Q: The target is a bacterial monooxygenase: MSKQILQVNFKMKITGAQYKQTYEPVAGVLAAVPGLVWKVWIVNDQEHEAGGIYLFDSEASMKAFMGGEIVASVMANSDLSDFSVKTFGIIEDLSAVTRGPVKSALNIAV

The starting minibinder is: SRAEEVRRRIRNAIQIFSVAIREFLRAAREHGTFSPEEVRRIAEDATREFLRNLREREEELRRAQ

Backbone model:
Amino acid sequence: MSKQILQVNFKMKITGAQYKQTYEPVAGVLAAVPGLVWKVWIVNDQEHEAGGIYLFDSEASMKAFMGGEIVASVMANSDLSDFSVKTFGIIEDLSAVTRGPVKSALNIAV
Amino acid sequence: SRAEEVRRRIRNAIQIFSVAIREFLRAAREHGTFSPEEVRRIAEDATREFLRNLREREEELRRAQ
């Protein structure tokens, strides 16, 4: 079972603050998504772009999330467009050198 | 118009929250990974935050009309 990174980017016709306001109530629910180790919410107001970087504990849990209704609702949000969805494996030894937090929550020292 | 933009954001927020809470409850039933108390706490906290956020948007709408 290899860990996976999911990278999502999209353009938005609202501000980063408005995007945050819309999704703020969902964050606690996202923290409970099966197999999600962590998510970093990302934004670039200058480019009208937002998204997320997710670490999943397996390809299966990542694919279940990608095919689920939460992702579908994001892609249906009329204020968001130009979705980019990419998945990556992890170069674990190089990530360890730079202290990348790619271990499961049970094994993360920091 | 400004009011129409705020109304659209309200509709989007309601739709997104409704989907998220339904999927959480479905996953909790199917996987059984959380205690009933934890399921209730997560749902209650998310709902409280949603309602606070919605009240802020409703005030924003009032100011835009």
């Amino acid at each position: 079972m290899s860990k996976q990174i999911l990278q999502v980017n999209f353009k938005m016709k609202i501000t980063g603050a408005q995007y945050k306001q819309t999704y703020e109530p969902v964050a606690g629910v996202l923290a409970a998504v099966p197999g999600l180790v962590w998510k970093v919410w990302i934004v670039n107001d200058q480019e009208h772009e937002a998204g997320g970087i997710y670490l999943f504990d397996s390809e299966a849990s990542m694919k279940a999330f990608m095919g689920g209704e939460i992702v579908a609702s994001v892609m249906a949000n009329s204020d968001l467009s130009d979705f980019s969805v990419k998945t990556f494996g992890i170069i674990e030894d190089l990530s360890a050198v730079t202290r990348g937090p790619v271990k499961s929550a049970l094994n993360i020292a920091v | 118009s400004r009011a129409e933009e705020v109304r659209r954001r309200i509709r989007n927020a309601i739709q997104i929250f409704s989907v998220a809470i339904r999927e959480f409850l479905r996953a909790a039933r199917e996987h059984g990974t959380f205690s009933p108390e934890e399921v209730r706490r997560i749902a209650e906290d998310a709902t409280r935050e949603f309602l606070r956020n919605l009240r802020e948007r409703e005030e924003e709408l009032r100011r835009a009309q």

A: All structures and outcomes here are computed predictions, with no experimental confirmation.

Q: How would you classify the effect of binder substitution Ala20→Phe on affinity: enhancing, neutral or detrimental?

A: Enhancing, by prediction, so this becomes the template for further substitutions. On the binder's first helix, alanine reaches only target Val26, while the ring also meets Tyr23, Val29 and Ile70. It plausibly fills a hydrophobic hollow.

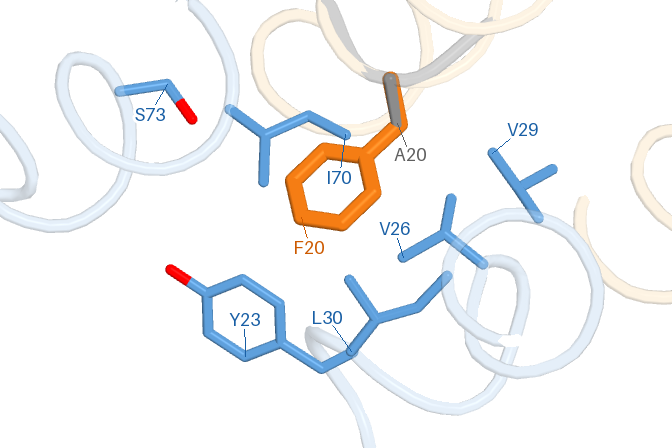
Ala20→Phe is shown with the old side chain gray, the new one orange and target residues, including Tyr23, Val26, Val29 and Ile70, blue. Throughout, dashed lines are the polar contacts of just the one model drawn; the text counts only contacts that most of the models share.

Q: Is the Glu49→Val variant a stronger binder?

A: No, it is predicted to bind about as well, and the template stays. On the second helix, valine keeps the contact with target Pro25 and adds Glu24, to no evident benefit.

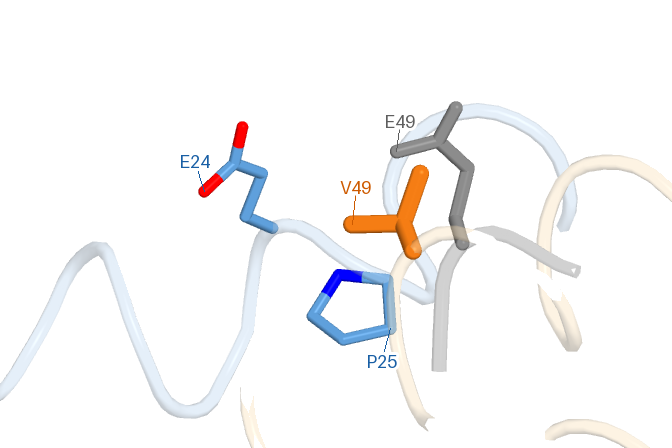
Glu49→Val is shown beside target Glu24 and Pro25.

Q: Would Asn12→Ser with Ile21→Thr likely compromise the binder's hold?

A: Yes, the predicted hold weakens. Binder Asn12 hydrogen-bonds to target Asn77 and Asp79, whereas the shorter serine only grazes Asn77. Binder position 21 just brushes target Val29 either way, so the lost bonds are the likelier cause, though neither substitution is isolated.

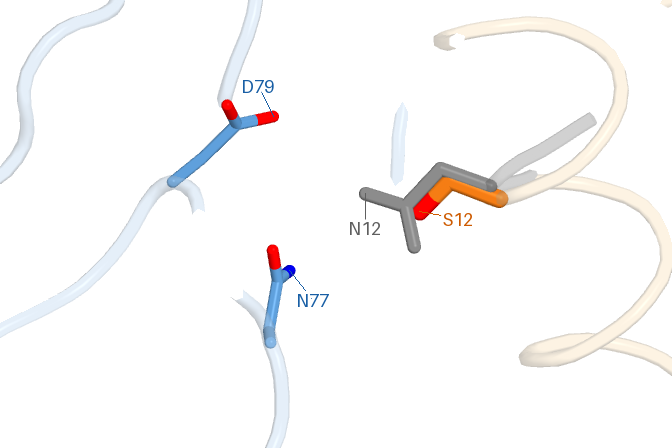
Asn12→Ser is shown with target Asn77 and Asp79.

Q: Is Phe34→Leu with Arg57→Met enhancing, neutral or detrimental?

A: Enhancing in the prediction, and both join the template. In the binder's loop, leucine largely withdraws from target Ala32. Methionine still lies against target Gln21 but gives up arginine's hydrogen bond to its backbone. Those losses don't explain the gain, although binder Arg8, Arg9 and Asn12 make new contacts elsewhere.

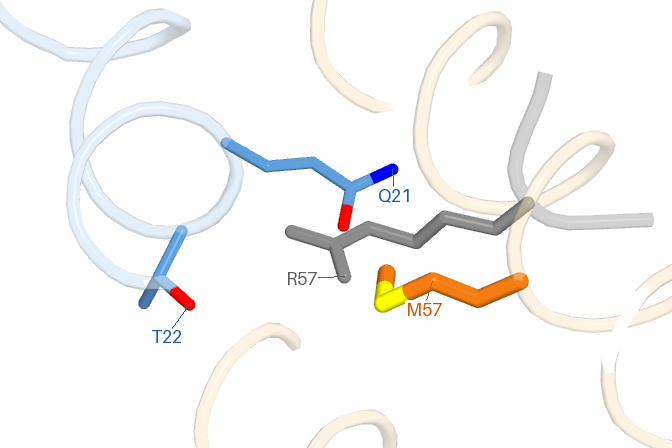
Arg57→Met is shown near target Gln21 and Thr22.

Q: Does Arg63→Glu make a stronger binder?

A: No, modelled binding is about the same, so the template stands. Near the end of the second helix, neither side chain keeps contact with the target.

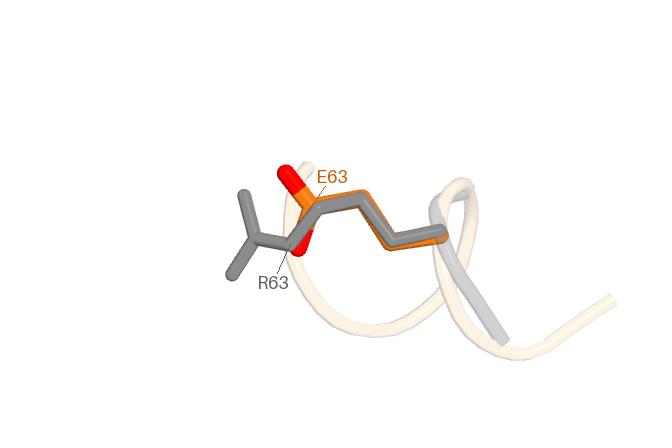
Arg63→Glu is shown with no target residue close enough to draw.

Q: Would Arg9→Ala with Glu23→Asp loosen the hold?

A: Yes, that is the prediction. Binder Arg9 rests against target Ile14 and Gln18 and hydrogen-bonds to Gln21, all of which alanine forfeits. The shorter aspartate keeps target Ile70 but loses Glu69. Either loss of reach could be responsible.

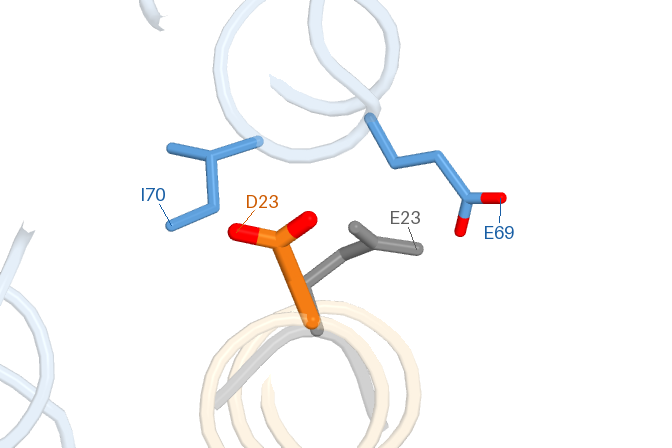
Glu23→Asp is shown with target Glu69 and Ile70.

Q: How would you classify Ala27→Leu?

A: Neutral for predicted affinity, leaving the template unchanged. Alanine already touches target Pro34, and leucine extends to Val33 as well, but the added nonpolar contact brings no clear advantage.

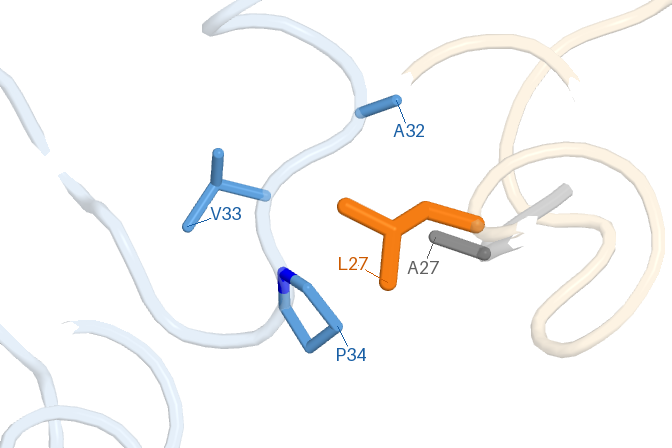
Ala27→Leu is shown beside target Ala32, Val33 and Pro34.

Q: Is the variant with Phe20→Ser and Glu56→Lys a stronger binder?

A: No, it is expected to bind about as well, and neither is kept. Serine retains target Val26 and Val29 but loses Tyr23, Leu30 and Ile70, while lysine drops a hydrogen bond to target Gln21. Such losses leave the tie hard to explain, though new contacts from binder Ala13, Ile16 and Val19 may compensate.

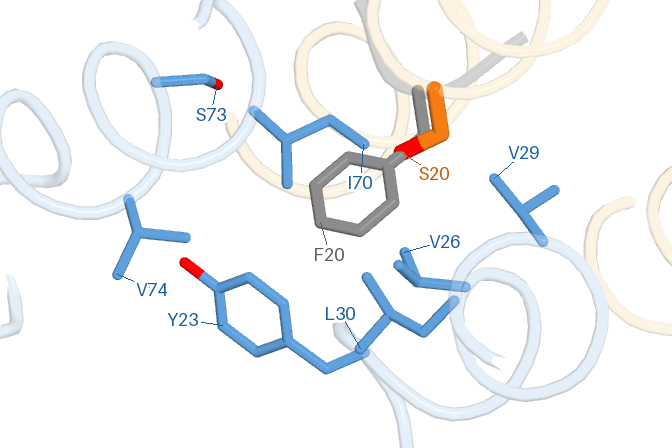
Phe20→Ser is shown among target Tyr23, Val26, Val29, Leu30 and Ile70.

Q: Would Ala43→Leu compromise the hold?

A: Unlikely; the computed hold stays about the same, and alanine remains. Neither residue at this second-helix position engages the target consistently.

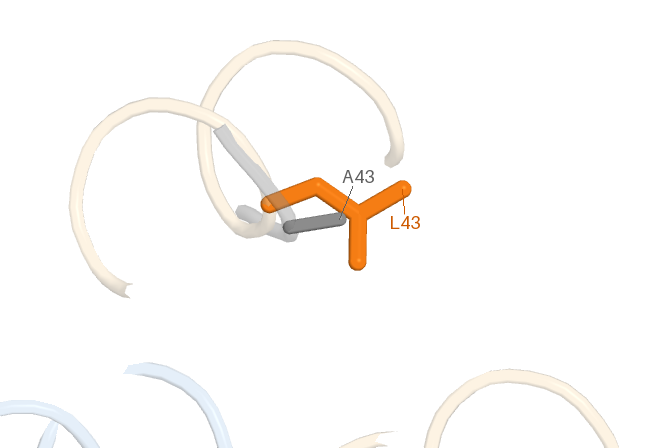
Ala43→Leu is shown without any nearby target residue.

Q: Is Ile42→Ala with Ala46→Gly enhancing, neutral or detrimental?

A: Strongly detrimental, by prediction. Trimming binder Ile42 removes its contact with target Val29. Binder Ala46 skims target Pro25 and Val29, and glycine skims only Pro25. Lost hydrophobic packing and glycine's tendency to destabilize helices could both contribute.

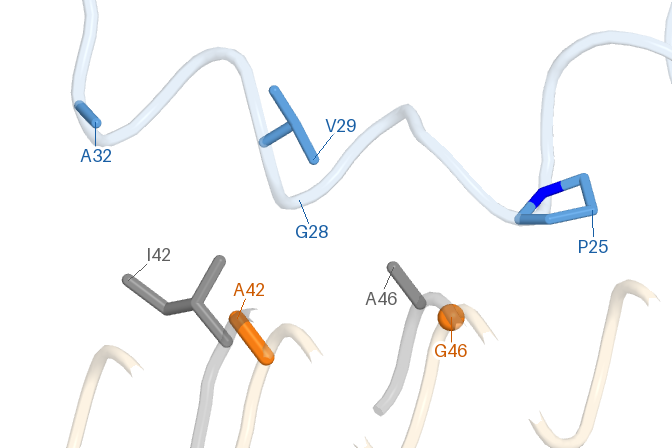
Ile42→Ala and Ala46→Gly are shown with target Pro25, Gly28, Val29 and Ala32.

Q: Does Ala27→Leu with Glu49→Lys give a stronger binder?

A: Yes, it is predicted to be stronger, and both enter the template. The new residues keep the old contacts, leucine with target Pro34 and lysine with Pro25, but a negative charge near target Glu24 disappears. Binder Ile16 and Phe20 also pick up target Thr22 and Val74, respectively, as they do with Ala27→Leu alone.

Since that single substitution is neutral on the same template, lysine appears to make the difference, perhaps together with leucine. Relief of repulsion may be only part of the reason, because valine also removes the charge, on an earlier template, without helping.

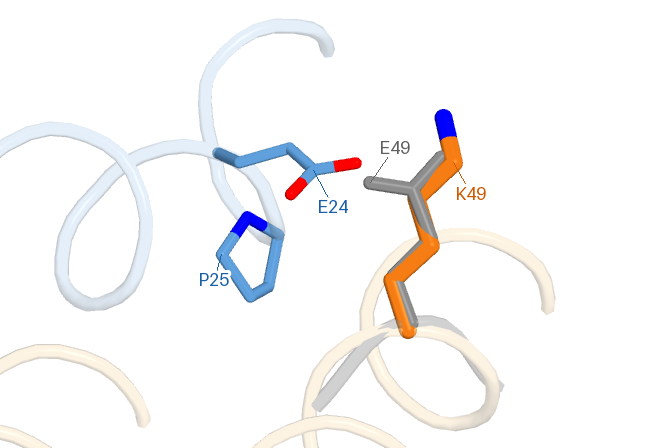
Glu49→Lys is shown beside target Glu24 and Pro25.

Q: Would Ala13→Gly with Ala46→Pro weaken the hold?

A: Yes, the modelled hold is far weaker. Before and after, binder position 13 only grazes target Thr22, and position 46 only grazes Pro25. The damage is plausibly to the helices, since glycine adds flexibility and proline interrupts backbone hydrogen bonding. Binder Phe20 also loses target Val74, and binder Ile42 loses Val29.

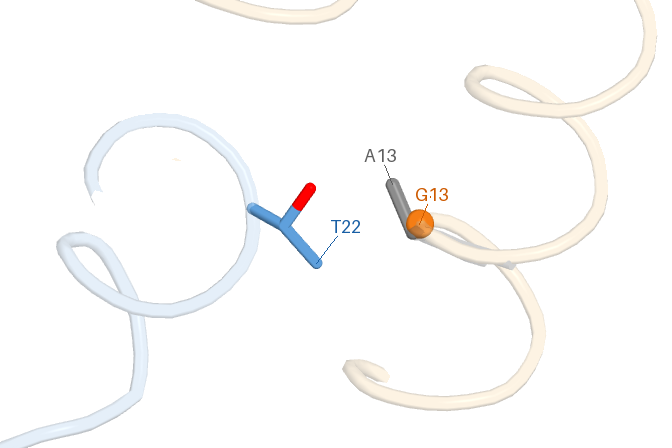
Ala13→Gly is shown near target Thr22.

Q: How would you classify Lys49→Met?

A: Neutral in the prediction, so lysine stays. Methionine lies against target Pro25 just as lysine does, suggesting that a positive charge is not required here.

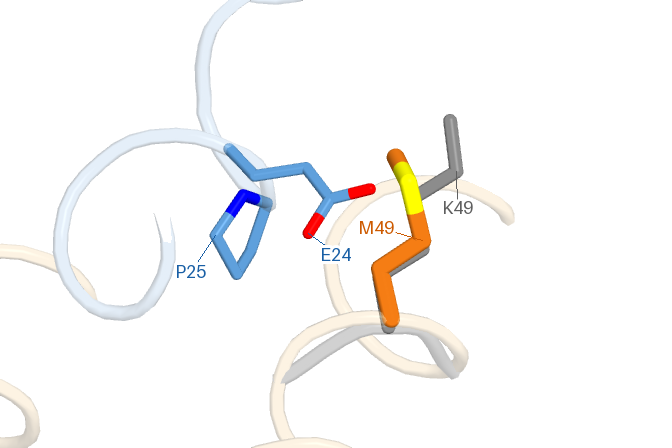
Lys49→Met is shown with target Glu24 and Pro25.

Q: Is the variant with Glu23→Asp and Glu60→Asp a stronger binder?

A: No, it is predicted to be weaker. Binder Asp23 still meets target Glu69 and Ile70, and position 60 loses only a faint touch on target Gln18, so the local contacts explain little. Elsewhere, contacts with target Thr22 and Val74 vanish. Both trials containing Glu23→Asp fare worse, which casts suspicion on it without isolating it.

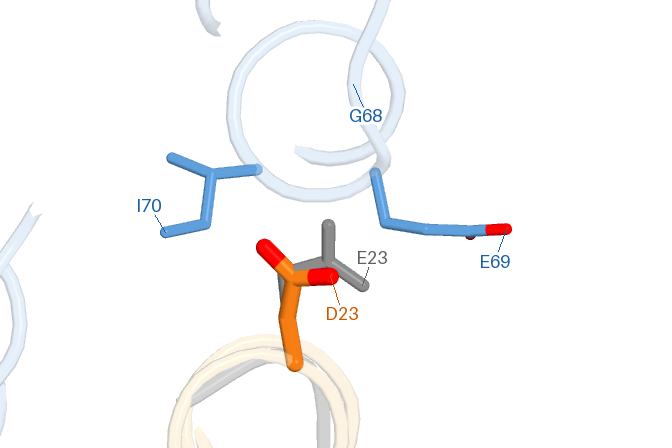
Glu23→Asp is shown beside target Gly68, Glu69 and Ile70.

Q: Would His31→Gly compromise the hold?

A: Unlikely; the predicted hold is much the same, and histidine stays. Glycine gives up target Pro34, but binder Leu27 still covers it, and binder Leu27 and Leu34 settle against target Ala32, possibly offsetting the loss.

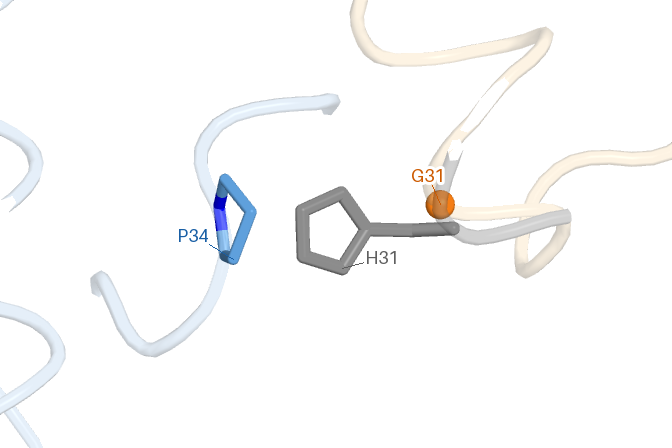
His31→Gly is shown with target Pro34.

Q: Is Leu27→His with Ala46→Leu enhancing, neutral or detrimental?

A: Detrimental by a large predicted margin. Histidine keeps target Pro34 and adds Ala32, while binder position 46 goes from brushing target Pro25 to pressing on Val26 and Val29. However, binder Ile16 loses target Thr22 and Ser73, and binder Phe20 loses Leu30. The bulkier leucine may shift the binder, or polar histidine may suit its nonpolar surroundings poorly.

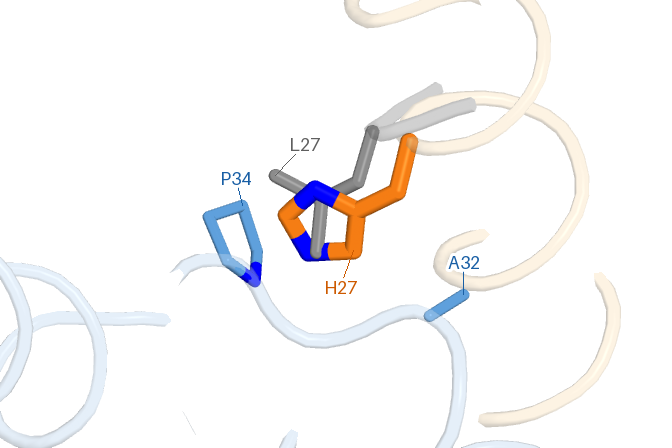
Leu27→His is shown near target Ala32 and Pro34.

Q: Which design is best overall?

A: The template carrying Ala20→Phe, Ala27→Leu, Phe34→Leu, Glu49→Lys and Arg57→Met. It is predicted to bind far better than the start, with a confidently modelled interface.

Its sequence is: SRAEEVRRRIRNAIQIFSVFIREFLRLAREHGTLSPEEVRRIAEDATRKFLRNLREMEEELRRAQ

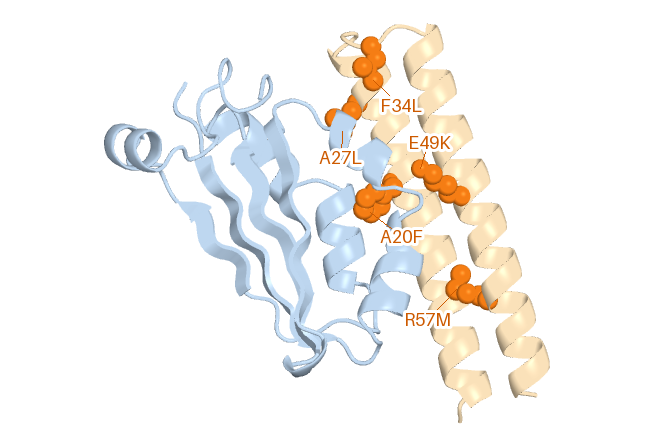
The final complex is shown with the target pale blue, the binder pale orange and side chains that differ from the start as orange spheres.

Q: What does this target want from a binder?

A: The predictions favor nonpolar side chains over the target patch around Tyr23, Val26, Val29 and Ile70, supplied by binder Ile16, Phe20, Phe24 and Ile42. Phenylalanine beats alanine at position 20, although the tie involving serine suggests the ring is not indispensable.

Around that patch, they favor polar residues with enough reach: binder Arg9 for target Gln21, Asn12 for the target loop from Asn77 to Asp79, and probably Glu23 against target Glu69 and Ile70. With Leu27 present, binder position 49 does well with a long, nonacidic side chain, lysine or methionine, over target Pro25. Binder Leu34 and Met57 are favored as a pair, while positions 31, 43 and 63 tolerate the substitutions tried.

The predictions argue against shortening binder residues 9, 12, 23 or 42, and for keeping a small, helix-friendly alanine at 46, where every variant with glycine, proline or leucine fares far worse. Each of these warnings rests on paired substitutions, so the blame on any single position remains an inference.